An antibody Fv against a dipteran phosphotyrosine phosphatase

Let's begin with an arginine. It sits in a loop of our target, the low molecular weight phosphotyrosine protein phosphatase from Diptera, and both chains of our antibody Fv meet around it. Every structure I describe is computed, and every statement about binding comes from a prediction, with nothing measured.

Here is the target: MKILFVCIGNSCRSPMAESVMKSLAAKHNHSDWHIDSAALADWNVGRSPEGRALEVLAENGLTSDHVGRQICSDDFCRFDYIFGMDESNLADLLQLAADAGQCRAKVELLGNYRGNERDKIIIDPYFERGIHGFRRCFDQIVICCENFVKSNG

And here is the starting design: VH: EVQLVQSGAEVKKPGESLKISCKGSGYNIDDFSLGWVRQMPGKGLEWMGDIDPYFGETTYSEKFKVQVTISADKSISTAYLQWSSLKASDTAMYYCARFNFASPGSGMDSGVYWGQGTLVTVSS VL: DIVMTQTPLSLSVTPGQPASISCRSSQSLLIDNGSSLLHWYLQKPGQSPQLLIYKASNRYSGVPDRFSGSGSGTDFTLKISRVEAEDVGVYYCSQSRDWSLTFGQGTKVEIK

A model of the two together, with the target as the first chain:
Amino acid sequence: MKILFVCIGNSCRSPMAESVMKSLAAKHNHSDWHIDSAALADWNVGRSPEGRALEVLAENGLTSDHVGRQICSDDFCRFDYIFGMDESNLADLLQLAADAGQCRAKVELLGNYRGNERDKIIIDPYFERGIHGFRRCFDQIVICCENFVKSNG
Amino acid sequence: EVQLVQSGAEVKKPGESLKISCKGSGYNIDDFSLGWVRQMPGKGLEWMGDIDPYFGETTYSEKFKVQVTISADKSISTAYLQWSSLKASDTAMYYCARFNFASPGSGMDSGVYWGQGTLVTVSS
Amino acid sequence: DIVMTQTPLSLSVTPGQPASISCRSSQSLLIDNGSSLLHWYLQKPGQSPQLLIYKASNRYSGVPDRFSGSGSGTDFTLKISRVEAEDVGVYYCSQSRDWSLTFGQGTKVEIK
Repeated sequence: MKILFVCIGNSCRSPMAESVMKSLAAKHNHSDWHIDSAALADWNVGRSPEGRALEVLAENGLTSDHVGRQICSDDFCRFDYIFGMDESNLADLLQLAADAGQCRAKVELLGNYRGNERDKIIIDPYFERGIHGFRRCFDQIVICCENFVKSNG
Repeated sequence: EVQLVQSGAEVKKPGESLKISCKGSGYNIDDFSLGWVRQMPGKGLEWMGDIDPYFGETTYSEKFKVQVTISADKSISTAYLQWSSLKASDTAMYYCARFNFASPGSGMDSGVYWGQGTLVTVSS
Repeated sequence: DIVMTQTPLSLSVTPGQPASISCRSSQSLLIDNGSSLLHWYLQKPGQSPQLLIYKASNRYSGVPDRFSGSGSGTDFTLKISRVEAEDVGVYYCSQSRDWSLTFGQGTKVEIK
């Protein structure tokens, strides 16, 4: 299973999702899964995740050594799943998939695994004040990743 | 459509308690922080604090943190602002607001939504 | 707290003329991606505040293009290219950079 998490900057939501899924995959004996994250924008290429994302990961016994990168056309052929975090991410991913000409990956919202009664959007916490939005996003990501593993495990 | 609907105007005496409400609709309320803003008669806007209903985490302005309690009941999509003992100086208009400055094109309702306001009058 | 200072505090404008409101913050509102977390609101008489401009220069949905925001860091300007009767009210700048939100004092705009 090859999974790519994507948000606009690859500094907040997608690095957290990568670390959460790596932890869950190891716990469920899916160590053969390839899990990565990437950005739509080039803003944070070569940078570590945002400090609040690293802090929330640490609060939950996780780390990230991810280095920000931009999604490329080859990713649509290399991955089984490409997950966007919000509607803007999904729209851009679908356009990039069409431009790539070939797309093996299922491109969808990570929040599709959240539940029928809830909003499927994982809101960008970057512009929120403090850490509360990052803790909210982390919990939402855990719920979605757990449900994904249960559906595909 | 996103809406924030506040409870009606209140006329109170000093020393009485009060709890006013702000009910959100048109979005998943526990995915967004809700804030409270005071406007004293003829004065500007003052932020009082926020609540993130997801875990019930609150952030208070230093000025207000011992004067009011902010809470939420996400099962009914409602946030609250509460005084244990009102003062005449608490006479003001109180707004709730949802602040969201996410990047354009996120597929979410970007921007700020305000309730209609709750006028609280405290007089002896 | 980040102090937000507006000038002028009051404006009386002939219809059809431009107006300009200045907002200065006591600390930089820049974040790592180059955005400034400075926002402009209008409170029309008897109404709740409404967002006009977010992140210094982005016009909110439904806001007429006669409104524009500019500036970065600590110094910001709201411009109305041609003031109309419906533009009367109190204009506030606000910052969301800091943990504690703060507003400017407000600028009351009236028609002569």

I mark binder residues HC for heavy chain and LC for light chain, and residues without a prefix belong to the target. Numbering runs sequentially along each chain and follows no antibody scheme.

Our arginine is R129, which pairs with HC D50 and rests against LC L101. Next to it, the light chain covers Y126 and F127, while heavy CDR2 faces a helix carrying H132, R135, R136 and D139. Each round edits the best design so far.

We start with HC D31I, in heavy CDR1. Against the starting design, this variant loses heavily on predicted affinity. The aspartate forms a salt bridge with R114, a hydrogen bond to Q140 and a backbone hydrogen bond to R136, although it lies near the like-charged D119. With isoleucine, the model cannot place the binder reliably. Plausibly, a hydrocarbon is a poor substitute among these polar partners.

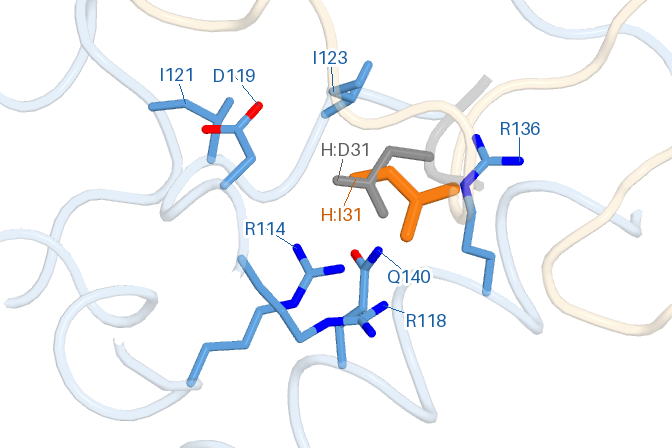
HC D31I laid onto the earlier pose near R114, D119, R136 and Q140, with the old side chain gray, the new one orange and target residues blue. In every panel, a dashed line is a polar contact in that particular model; some don't hold up in repeat predictions, and the text doesn't count them.

Round two is HC A102N, in heavy CDR3. Computationally, this binder compares favorably with the best design so far. Alanine only grazes F127, whereas asparagine hydrogen-bonds to the backbone of D124, so its amide seems to supply a partner that a methyl group cannot. Elsewhere, HC N28 gains a hydrogen bond to R118. We carry the edit forward.

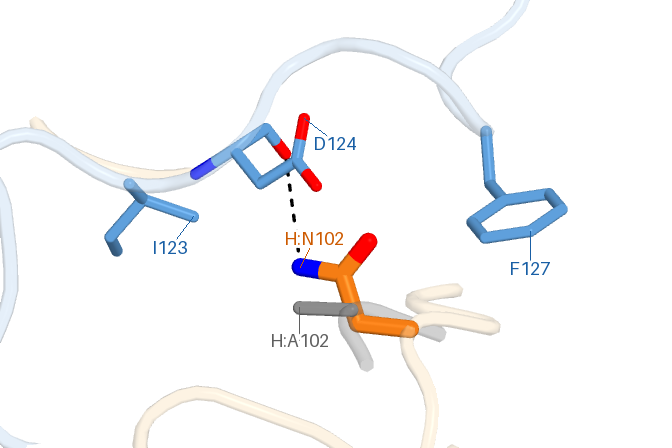
HC A102N beside target I123, D124 and F127.

Now HC D52P, in heavy CDR2, versus the best design so far: predicted to be far weaker. The aspartate makes a salt bridge with R136, and the proline variant has no dependable pose. Proline removes the charge and restricts the backbone, and either could be responsible.

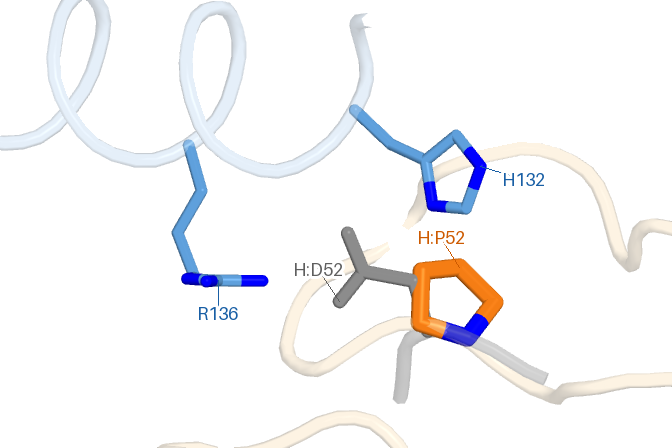
HC D52P on the earlier pose, with target H132 and R136.

As for LC S96Q, in light CDR3, the binder is expected to hold the target much more loosely. Serine lies against R129, and with glutamine the model settles on no convincing arrangement. Perhaps a longer side chain has no room there.

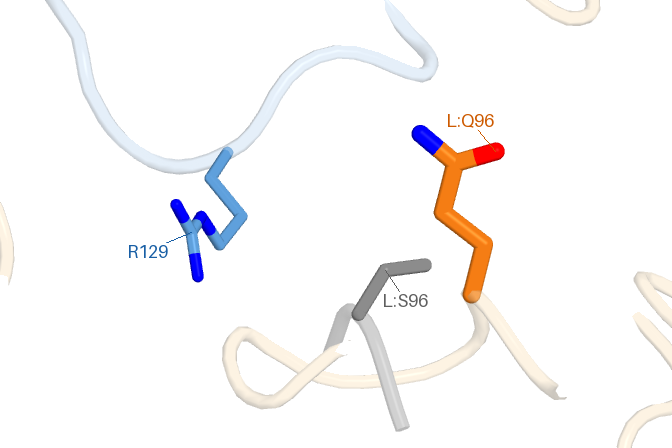
LC S96Q beside target R129.

Bearing HC D109P, in heavy CDR3, the binder is modelled as binding far less strongly. The aspartate has no consistent target contact, and the variant cannot be placed with confidence, so contacts don't explain this one. Proline may disturb the shape of the loop.

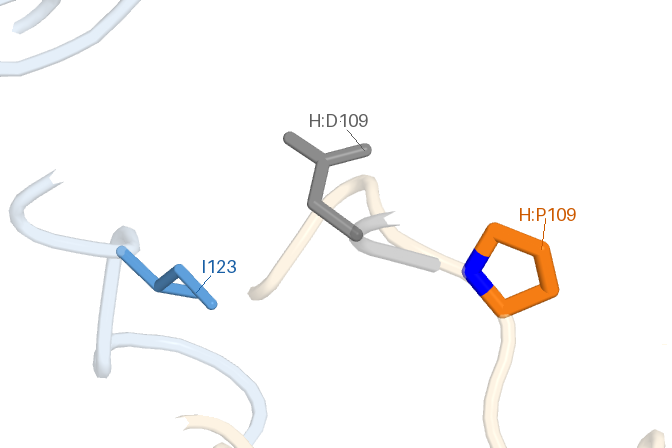
HC D109P on the earlier pose, with target I123.

Round six tries LC S96D. Against the best design so far, it loses by a wide margin on predicted affinity. You might expect an acid to improve on serine's contact with R129, yet no trustworthy complex emerges. The arginine already pairs with HC D50, and a second carboxylate may be hard to accommodate.

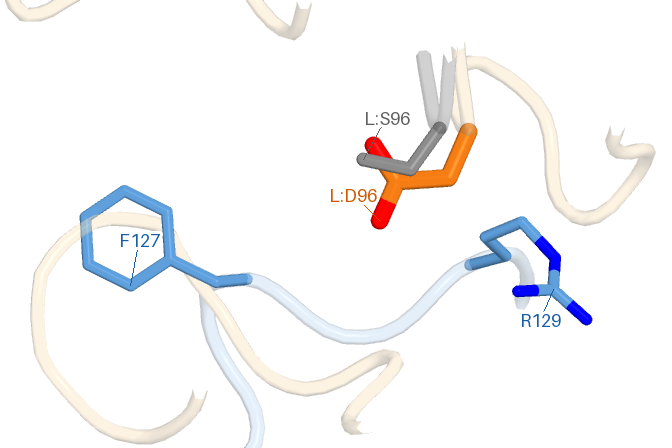
LC S96D on the earlier pose, with target F127 and R129.

Next comes LC S96R, which in the calculation compares very unfavorably with the best design so far. Serine's fit against R129 again gives way to an uncertain pose. Charge repulsion could contribute, but an amide, an acid and a base all fare badly here, so the simpler inference is that the position needs to stay small.

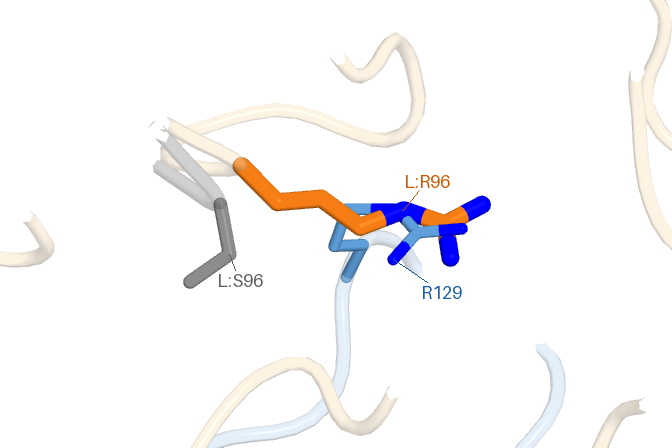
LC S96R on the earlier pose, with target R129.

HC E57D, in heavy CDR2, versus the best design so far: about equivalent in the prediction. In the current model the glutamate only brushes H132 and R135, and the aspartate sits against H132. Shortening the side chain while keeping its charge appears to cost little. With no clear gain, we keep glutamate.

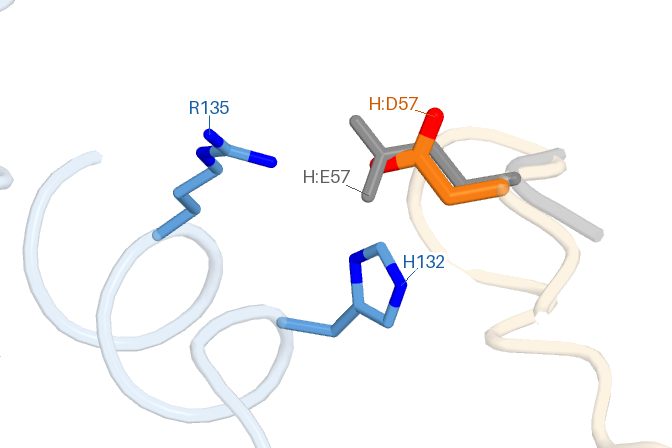
HC E57D beside target H132 and R135.

Turning to HC Y54R/LC L37I, the computed binding is much looser. The tyrosine, in heavy CDR2, lies across R136, D139 and Q140 and hydrogen-bonds to R114 and D139. The leucine, in light CDR1, touches F127. The variant gives no reliable contacts to compare. Putting an arginine near two target arginines looks unhelpful, but the edits arrive together and we can't divide the blame.

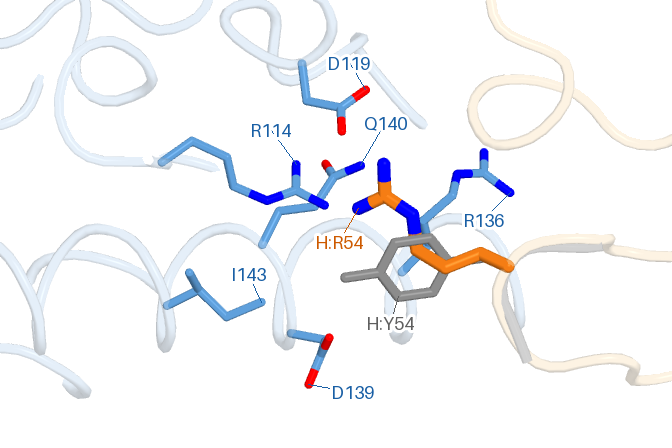
HC Y54R on the earlier pose, with target R114, R136, D139 and Q140.

Bearing HC F55L/HC S106R, the binder has roughly unchanged predicted strength. In heavy CDR2, phenylalanine contacts R135 and D139, while leucine contacts H132, R135 and R136. In heavy CDR3, serine hardly reaches E87, while arginine makes a salt bridge with D92. HC T59 also gains a hydrogen bond to H132, and HC N28 loses its bond to R118. Gains and losses may cancel, and neither edit is kept.

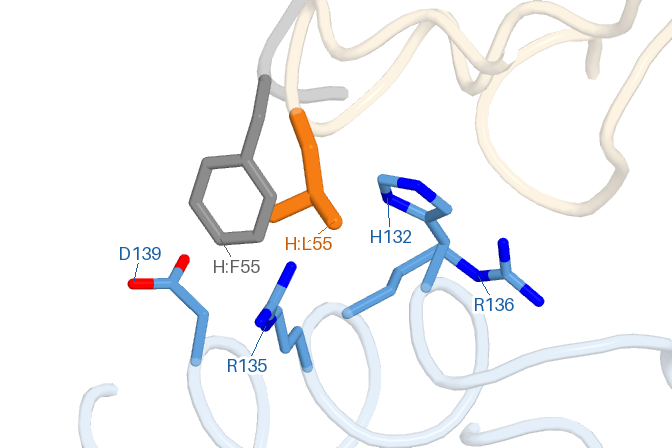
HC F55L among target H132, R135, R136 and D139.

Round eleven is LC N33R, in light CDR1. Against the best design so far, it wins on predicted affinity. Asparagine touches Y126 and makes a backbone hydrogen bond to it. Arginine gives up that bond but lies against both Y126 and W43. Its long chain and flat, charged tip suit aromatic rings, which may explain the gain. Meanwhile HC D52 comes against H132 and close to the like-charged E128. This edit joins HC A102N.

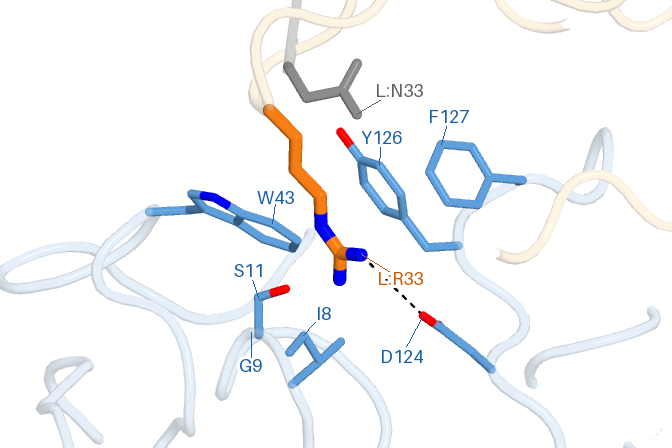
LC N33R near target W43, Y126 and F127.

Then we have HC D30T/LC W99D. Computationally, the pair compares favorably with the best design so far. In heavy CDR1, threonine skims R136 just as aspartate does. In light CDR3, aspartate retains tryptophan's backbone hydrogen bond to R129. HC D31 actually loses its backbone bond to R136, so the contacts don't account for the improvement. An acid near R129 might help electrostatically, but neither edit is tested alone. Both go forward.

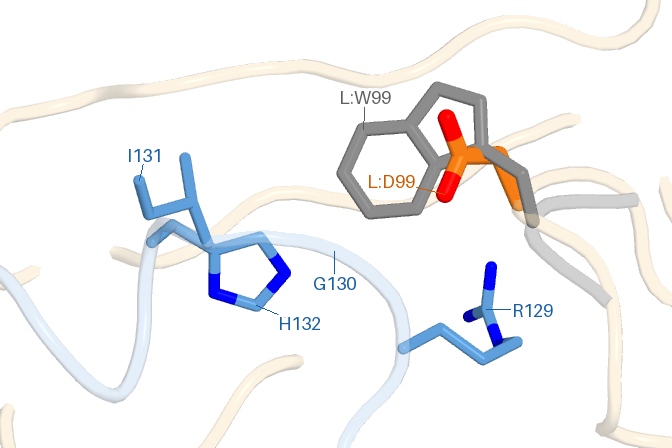
LC W99D beside target R129, G130 and H132.

HC M108V, in heavy CDR3, versus the best design so far: stronger, by prediction. Methionine touches I121 and I123 in the starting model but has no steady contact by this stage. Valine nestles against both. Nearby, HC S106 gains contact with D86 and a backbone-to-backbone hydrogen bond with E87, while LC L37 loses contact with F127. A compact, branched side chain may seat the loop better than a flexible one. We keep the valine.

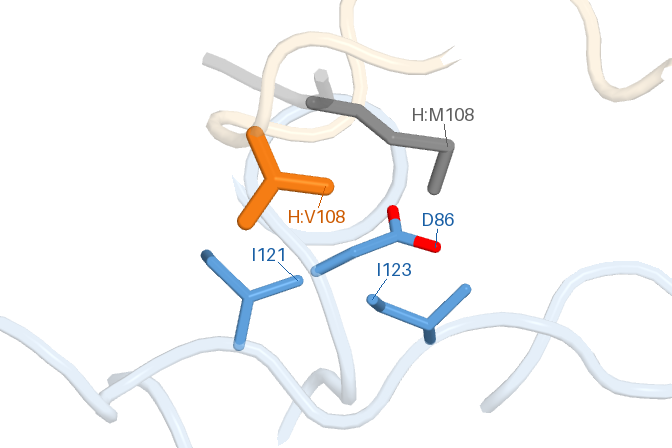
HC M108V near target D86, I121 and I123.

With HC E57L, the binder is expected to hold the target more loosely. The glutamate now rests on H132 and forms a salt bridge with R135, and leucine keeps only the H132 contact. Recall that aspartate ties at this position. Together, these rounds suggest that negative charge matters more than exact length. Glutamate stays.

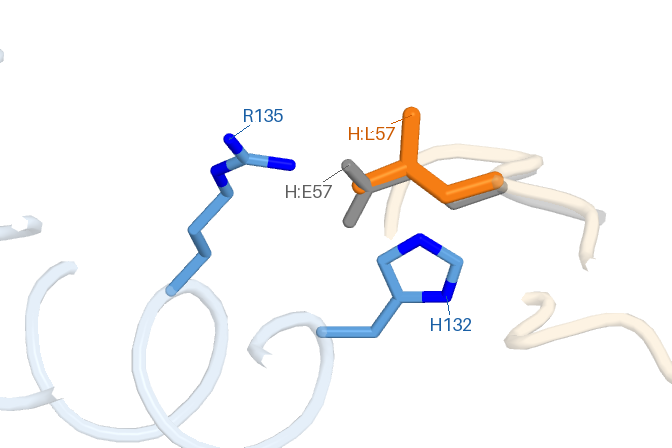
HC E57L beside target H132 and R135.

Bearing HC G107F/LC D99F, the binder is predicted to bind far less strongly. In heavy CDR3, glycine grazes E87 and I121, and phenylalanine grazes only E87. The light-chain phenylalanine keeps the backbone bond to R129 and adds packing against R129, G130 and H132. HC D31 regains its links to R114 and R136, and HC F55 picks up R136. However, HC D52 leaves H132, HC E57 loses its salt bridge with R135, and HC G105 loses its backbone bond with S88. The added bulk may shift the whole fit, though we can't say which ring is responsible. Neither is kept.

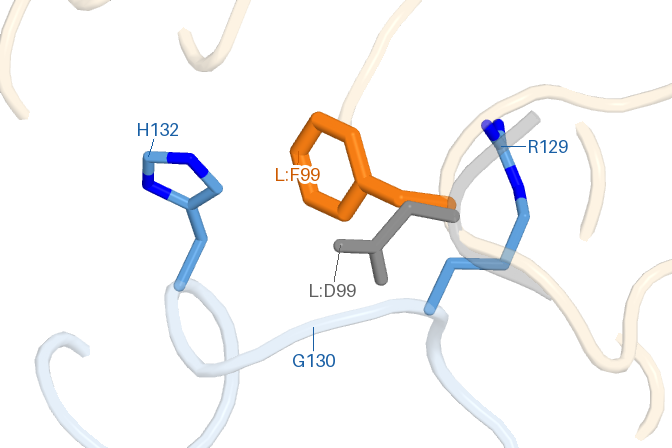
LC D99F beside target R129, G130 and H132.

So the best design overall comes from round thirteen and carries HC D30T/HC A102N/HC M108V/LC N33R/LC W99D. Its predicted binding is far better than the starting design's, and its interface is modelled with confidence.

Here is its sequence: VH: EVQLVQSGAEVKKPGESLKISCKGSGYNITDFSLGWVRQMPGKGLEWMGDIDPYFGETTYSEKFKVQVTISADKSISTAYLQWSSLKASDTAMYYCARFNFNSPGSGVDSGVYWGQGTLVTVSS VL: DIVMTQTPLSLSVTPGQPASISCRSSQSLLIDRGSSLLHWYLQKPGQSPQLLIYKASNRYSGVPDRFSGSGSGTDFTLKISRVEAEDVGVYYCSQSRDDSLTFGQGTKVEIK

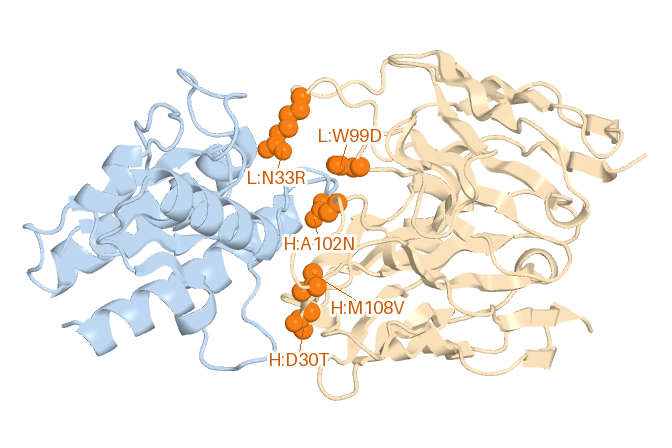
The whole final complex, with the target pale blue, the binder pale orange and side chains that differ from the start as orange spheres.

What does this target want? The predictions favor acids facing its arginines: HC D50 at R129, HC D52 at R136 and an acid at HC 57 near R135, with the rings of HC Y54 and HC F55 lying along the helix. On the target's loops, they favor an amide at HC 102 for the D124 backbone, a compact hydrophobic side chain at HC 108 for I121 and I123, and arginine at LC 33 against W43 and Y126.

They also favor keeping aspartate at HC 31 and a small serine at LC 96, and taking HC T30 and LC D99 as a pair. They argue against proline at HC 52 or HC 109, hydrocarbons in place of the acids at HC 31 and HC 57, arginine at HC 54 together with isoleucine at LC 37, and paired phenylalanines at HC 107 and LC 99.